# Shaping a minibinder against a Mycobacteriales protein

The starting design is a helical minibinder of 74 residues with no well-defined place on its target, a carboxymuconolactone decarboxylase-like domain-containing protein from Mycobacteriales. All structures here are computed, and all outcomes come from assessing their modelled interfaces, not from measurement.

Target sequence: MTNENGQRAAAGLATMRGMLGPEVVERLTKRNEIAPNWHRWTTEVLFGDAWQGADLDLRTRSMITVAALIPLSFPRELGLHMRGALHNGVTIEELAAIIQHVGFYAGWPAAGQSLNILTEIASETVDDHVS

Starting design: DLFDESFRQDVLDYFGNASRDDQRAAFAEFARQLRQARANGLSEEKYRRVSRNLYDAGRGLGFSDEELDELARQ

## Trial 1

Problem: The binder's Asp4, in a loop, and Tyr14, in helix 1, have no reliable partners. What do Asp4Ala and Tyr14Asp do together?

Solution: The pair underperforms the start in silico. Placement stays uncertain, so contacts cannot explain why.

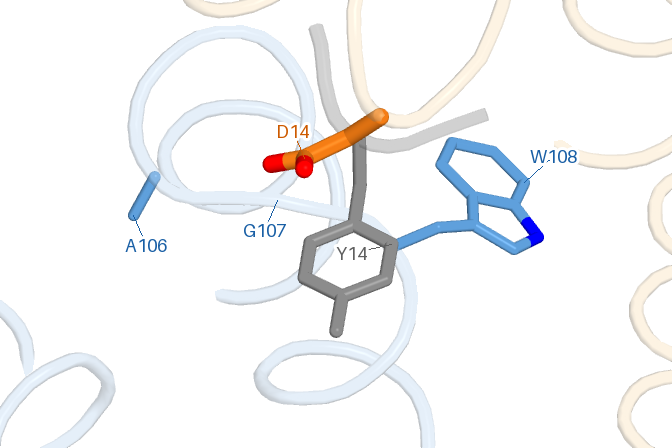
Tyr14Asp near target Ala106, Gly107 and Trp108, with the old binder overlaid on the new pose (old side chain gray, new orange, target residues blue). Only one of the repeated predictions is pictured each time, with dashes for its possible hydrogen bonds; the discussion ignores those that don't recur across predictions.

## Trial 2

Problem: Asp22, in binder helix 2, also lacks defined contacts. Does lengthening it with Asp22Glu matter?

Solution: Predicted affinity decreases. The charge is preserved, but without a trustworthy pose the cause is unclear.

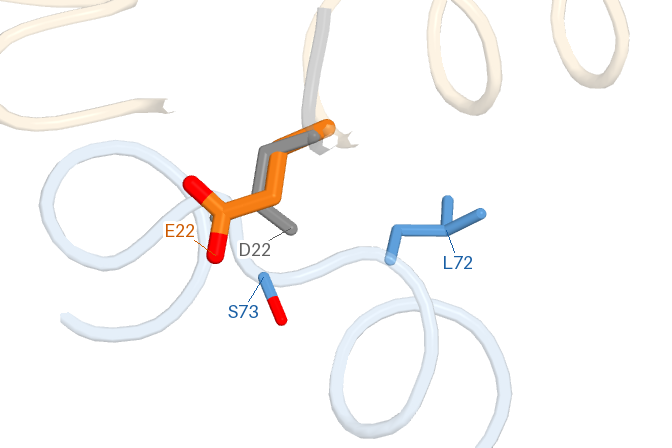
Asp22Glu near target Leu72 and Ser73, with the old binder overlaid on the new pose.

## Trial 3

Problem: Ala25Gly removes a methyl group with no established partner from helix 2. What follows?

Solution: Predicted binding is improved, making this the best design so far. The binder now has a defined pose, with Gly25 grazing target Asn3, Gly6 and Gln7. Losing the methyl probably lets the helices approach closely.

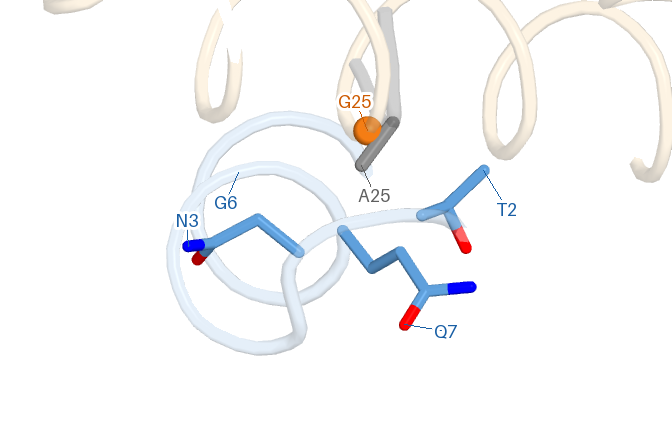
Ala25Gly beside target Thr2, Asn3, Gly6 and Gln7.

## Trial 4

Problem: Gly25 lightly brushes target Asn3, Gly6 and Gln7. How does Gly25Val fare there?

Solution: It is computed to be unfavorable. The pose becomes uncertain again, suggesting too little room for a branched side chain.

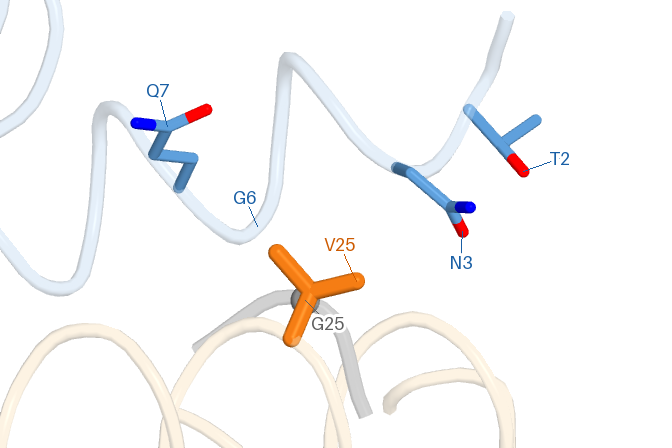
Gly25Val beside target Thr2, Asn3, Gly6 and Gln7.

## Trial 5

Problem: In helix 2, Asp22 rests on target Gly6, and Glu29 on target Gln7, Ala10 and Ala11. What about Asp22Tyr with Glu29Lys?

Solution: Predicted affinity decreases sharply, and no reliable pose remains. Added bulk, reversed charge or both could be responsible.

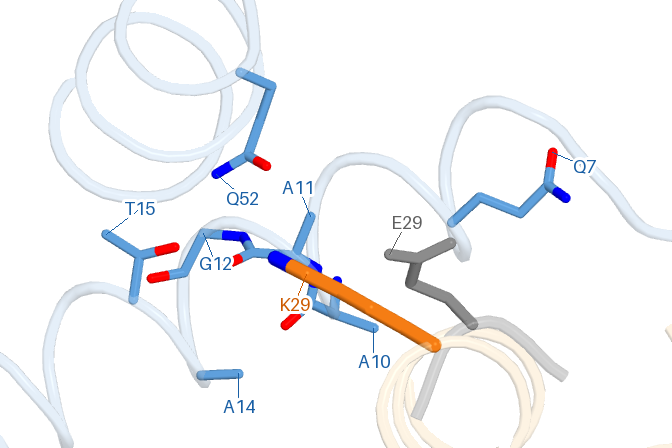
Glu29Lys overlaid on the earlier pose, near target Gln7, Ala10 and Ala11.

## Trial 6

Problem: Asp4 forms a salt bridge with target Arg17, while Gln33 in helix 2 skims target Ala10, Ala11 and Ala14. What happens with Asp4Glu and Gln33Asn?

Solution: The pair is predicted to be very harmful, and placement becomes unclear. Each changes length by just one methylene, so reach may matter at either site.

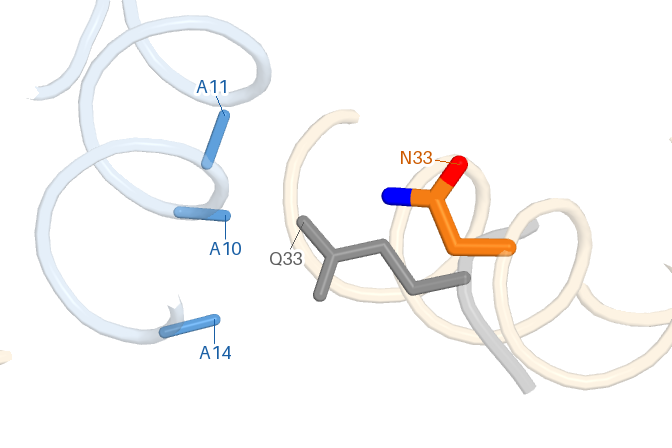
Gln33Asn overlaid on the earlier pose, near target Ala10, Ala11 and Ala14.

## Trial 7

Problem: Phe7, in helix 1, lies against target Arg17. How does a different ring, Phe7His, compare?

Solution: It greatly underperforms in silico, leaving no dependable pose. Smaller, more polar histidine may offer arginine a poorer packing surface.

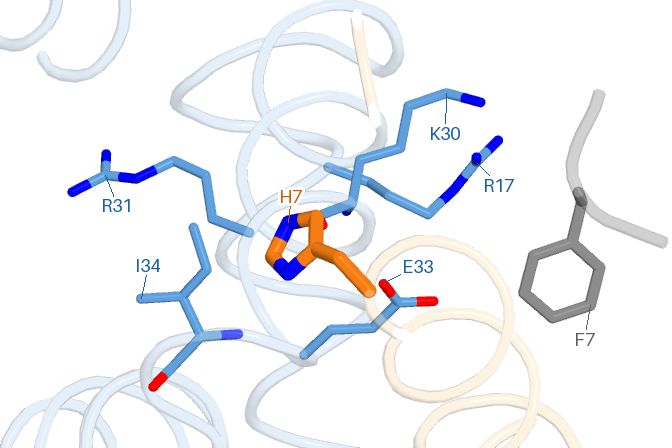
Phe7His overlaid on the earlier pose, near target Arg17, Lys30 and Ile34.

## Trial 8

Problem: Asn53, in helix 3, makes no consistent target contact. Does Asn53Asp make a difference?

Solution: Predicted affinity increases, and the substitution is kept. Asp53 has no steady partner either. Elsewhere, Leu2 gains a backbone hydrogen bond to target Arg17 and Tyr14 meets target Thr29, while Phe30 loses target Ala14. The benefit seems indirect, perhaps through an adjustment of the binder's fold.

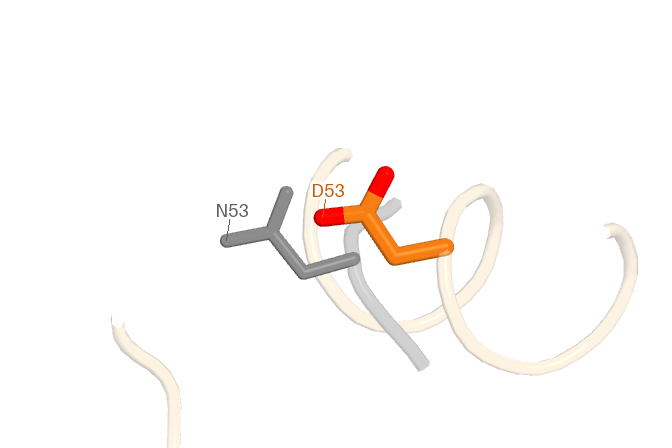
Asn53Asp, with no target residue close enough to draw.

## Trial 9

Problem: Val50, also in helix 3, has no lasting contact with the target. What does the polar substitution Val50Gln do?

Solution: It is computed to be favorable and carries forward. Gln50 also stays off the interface, so contacts do not explain the gain.

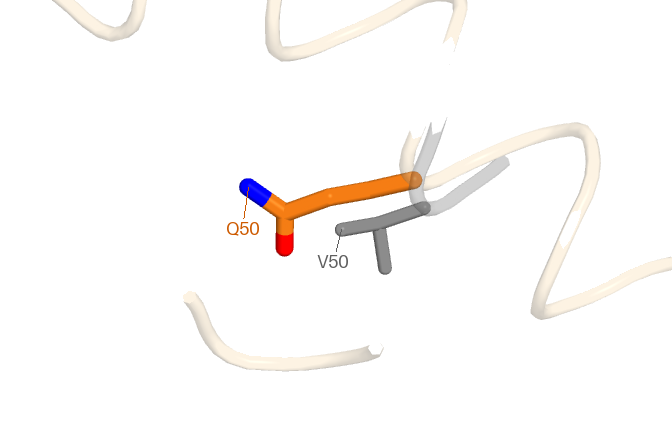
Val50Gln, with no target residue within drawing range.

## Trial 10

Problem: In helix 2, Ala28 has no regular target partner and Gln33 grazes target Ala11 and Ala14. How do Ala28Arg and Gln33Ile fare?

Solution: Together they outperform the best design so far in silico, and both stay. Contacts at both sites are essentially unchanged. Isoleucine may suit the nonpolar alanines, but its effect cannot be separated from arginine's.

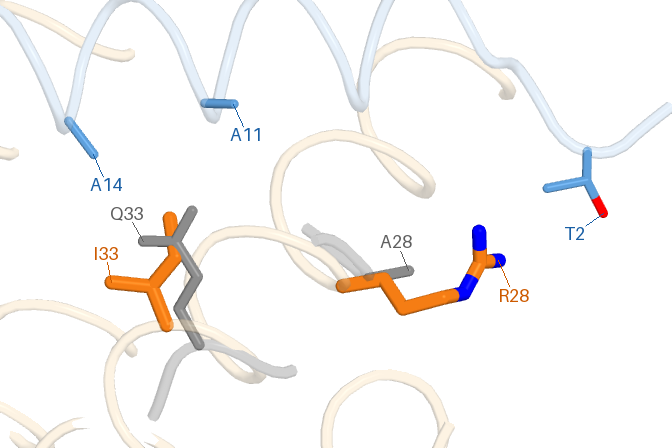
Gln33Ile and Ala28Arg with target Thr2, Ala11 and Ala14.

## Trial 11

Problem: Asp10, in helix 1, forms a salt bridge with target Arg17 and touches target Val25. What comes of Asp10Tyr?

Solution: Predicted binding is greatly reduced. Tyr10 packs against target Arg17, Val25 and Glu26, but the salt bridge is gone. Binder Tyr14 and Phe15 both pick up target Leu13, losing their packing with target Glu44 and Ala10, respectively. Extra packing apparently cannot replace the charge pair.

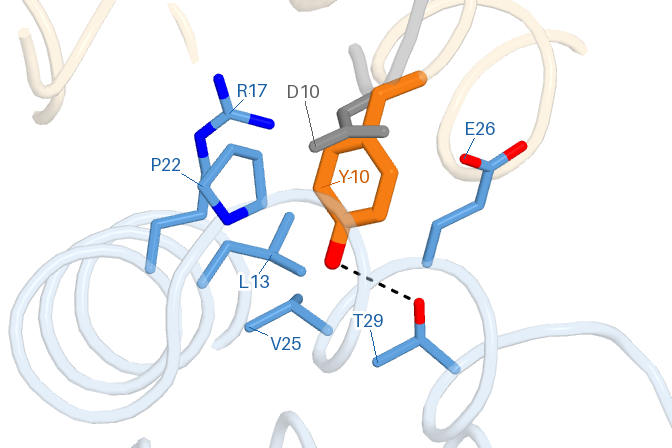
Asp10Tyr among target Leu13, Arg17, Val25 and Glu26.

## Trial 12

Problem: Gly25 sits just within reach of target Asn3, Gly6 and Gln7. What does an aromatic ring, Gly25Tyr, bring?

Solution: The substitution is computed to be strongly unfavorable. Tyr25 lies against target Gln7 and Ala10, and the pose shifts. Despite new contacts with target Leu13, Arg17 and Gly18, binder Asp4 loses its salt bridge and Leu2 its packing with target Ala14 and Arg17. As with alanine and valine, a side chain here seems to obstruct the close fit.

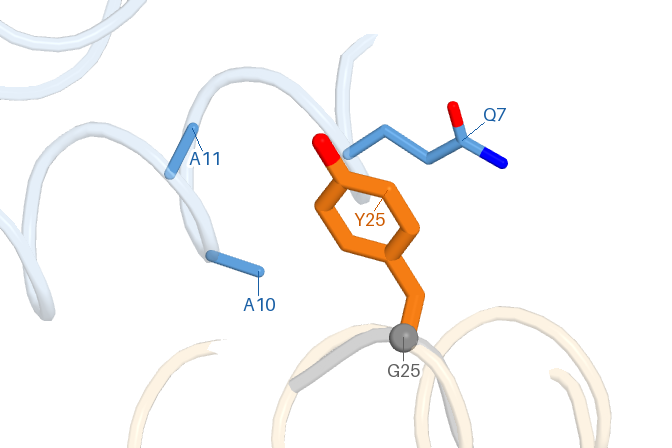
Gly25Tyr near target Gln7, Ala10 and Ala11, with the old binder overlaid on the new pose.

## Trial 13

Problem: Leu2, in the opening loop, covers target Ala14 and Arg17 and makes a backbone hydrogen bond to that arginine. How does Leu2Asp compare?

Solution: Predicted affinity decreases steeply. The hydrogen bond survives, but the packing disappears and no salt bridge replaces it. Leucine's nonpolar surface is probably what counts.

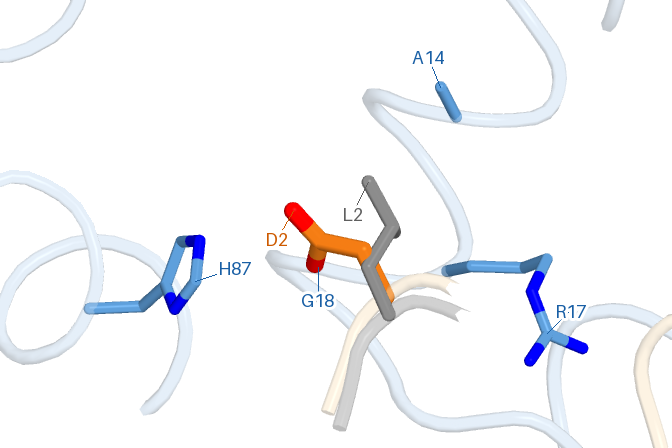
Leu2Asp beside target Ala14, Arg17 and Gly18.

## Trial 14

Problem: Phe30, in helix 2, rests on target Ala10 and is back in contact with Ala14. What does the hydroxyl of Phe30Tyr change?

Solution: It is predicted to be harmful. Tyr30 keeps target Ala10 and hydrogen bonds to its backbone, but leaves Ala14. Binder Phe7 and Asp21 gain packing, while Glu29 loses target Ala11, and target Arg17 loses its hydrogen bond with Leu2 and salt bridge with Asp10. Accommodating the hydroxyl may cost more than it returns.

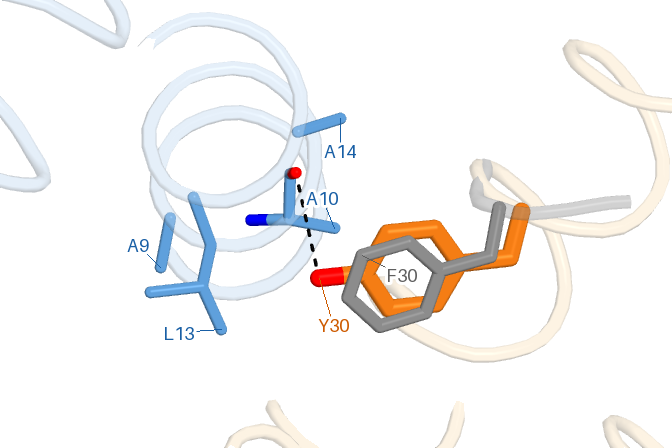
Phe30Tyr with target Ala9, Ala10, Leu13 and Ala14.

## Trial 15

Problem: What if Phe30Val puts a smaller hydrophobic group where the ring meets target Ala10 and Ala14?

Solution: The variant underperforms by a wide margin in silico, with no convincing pose. Valine is probably too short to reach these alanines.

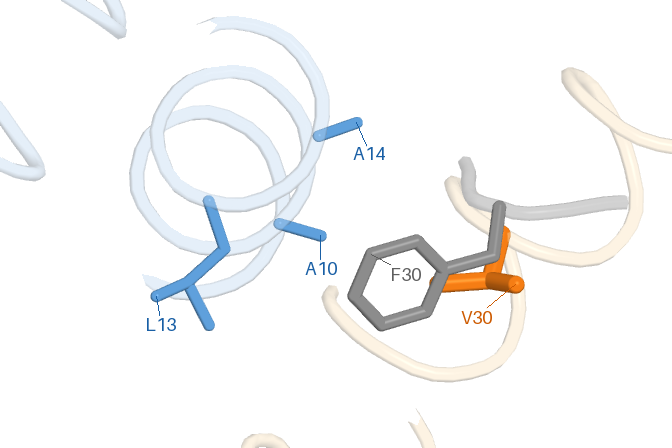
Phe30Val with target Ala10, Leu13 and Ala14.

## Trial 16

Problem: Phe7Tyr adds a hydroxyl to the ring lying against target Arg17. What is the effect?

Solution: Predicted binding is much reduced, and placement becomes unreliable. Taken with histidine's result, this suggests the site prefers a wholly nonpolar ring.

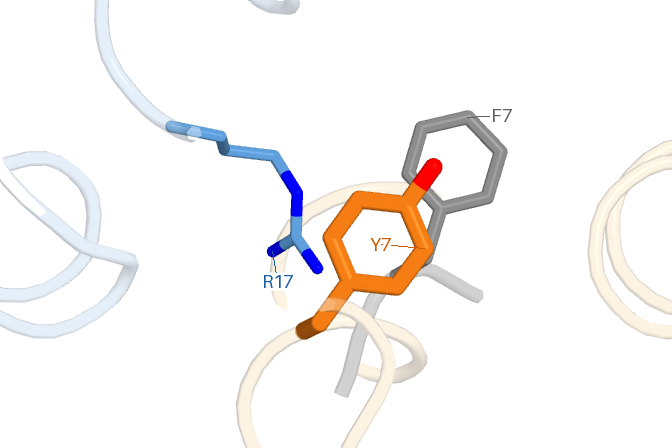
Phe7Tyr overlaid on the earlier pose, beside target Arg17.

## Trial 17

Problem: Phe15, in helix 1, covers target Ala9 and Ala10. Asp22 touches target Asn5 and Gly6, hydrogen bonding to the latter's backbone. What do Phe15Glu and Asp22Ser do?

Solution: They are computed to be highly unfavorable, leaving the pose unresolved. Glutamate may put charge against a nonpolar patch, and serine may miss the hydrogen bond. Either could be to blame.

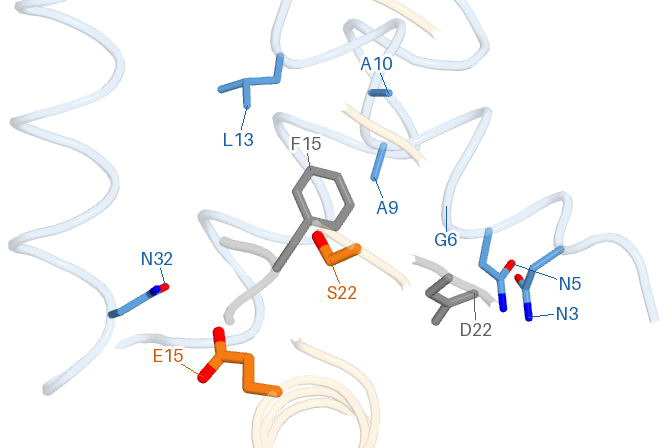
Asp22Ser and Phe15Glu overlaid on the earlier pose, near target Asn5, Gly6, Ala9 and Ala10.

## Trial 18

Problem: Ser6, in helix 1, hydrogen bonds to target Arg17. Does the extra methyl of Ser6Thr matter?

Solution: Predicted binding is about unchanged, and Ser6 stays. Threonine makes the same bond, so the shared hydroxyl is likely the useful part.

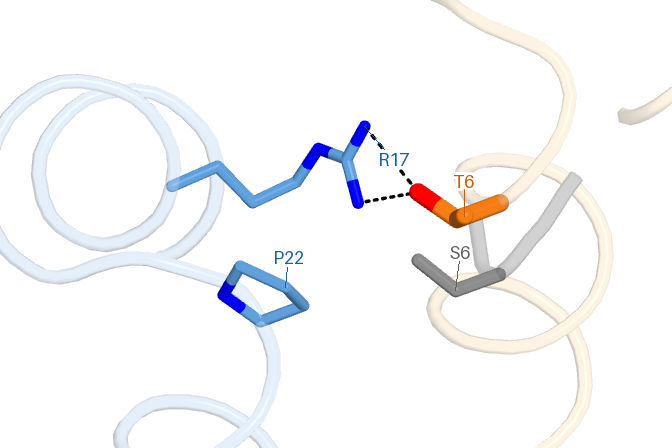
Ser6Thr with target Arg17 and Pro22.

## What this target wants

The best design overall comes from trial 10 and carries Ala25Gly, Ala28Arg, Gln33Ile, Val50Gln and Asn53Asp. It far outperforms the start in silico, and its interface is predicted with confidence.

Final design: DLFDESFRQDVLDYFGNASRDDQRGAFREFARILRQARANGLSEEKYRRQSRDLYDAGRGLGFSDEELDELARQ

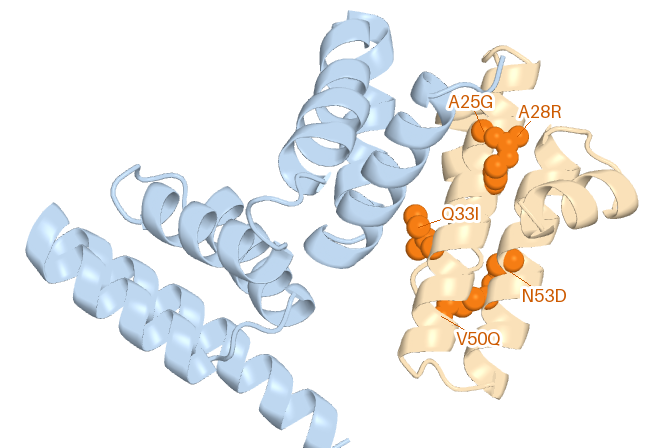
The final complex, with the target pale blue, the binder pale orange and side chains that differ from the start as orange spheres.

The predictions favor surrounding target Arg17 with complementary chemistry: salt bridges from binder Asp4 and Asp10, a hydroxyl at position 6, and nonpolar packing from Leu2 and Phe7.

They also favor hydrophobic cover for target Ala9, Ala10 and Ala14, supplied by binder Phe15 and Phe30. Binder Tyr14 extends the interface to target His39, Thr43 and Glu44, hydrogen bonding to the last. Near target Gly6 and Gln7, the modelled fit is tight, with glycine preferred at binder position 25 and Asp22, Ala26 and Glu29 making contact around it.

The predictions argue against bulk at binder position 25, polar replacements at 2 and 7, losing the acid at 10, and shrinking or hydroxylating Phe30. A new contact can come at the expense of existing ones, while positions off the interface, such as 50 and 53, can still improve predicted binding.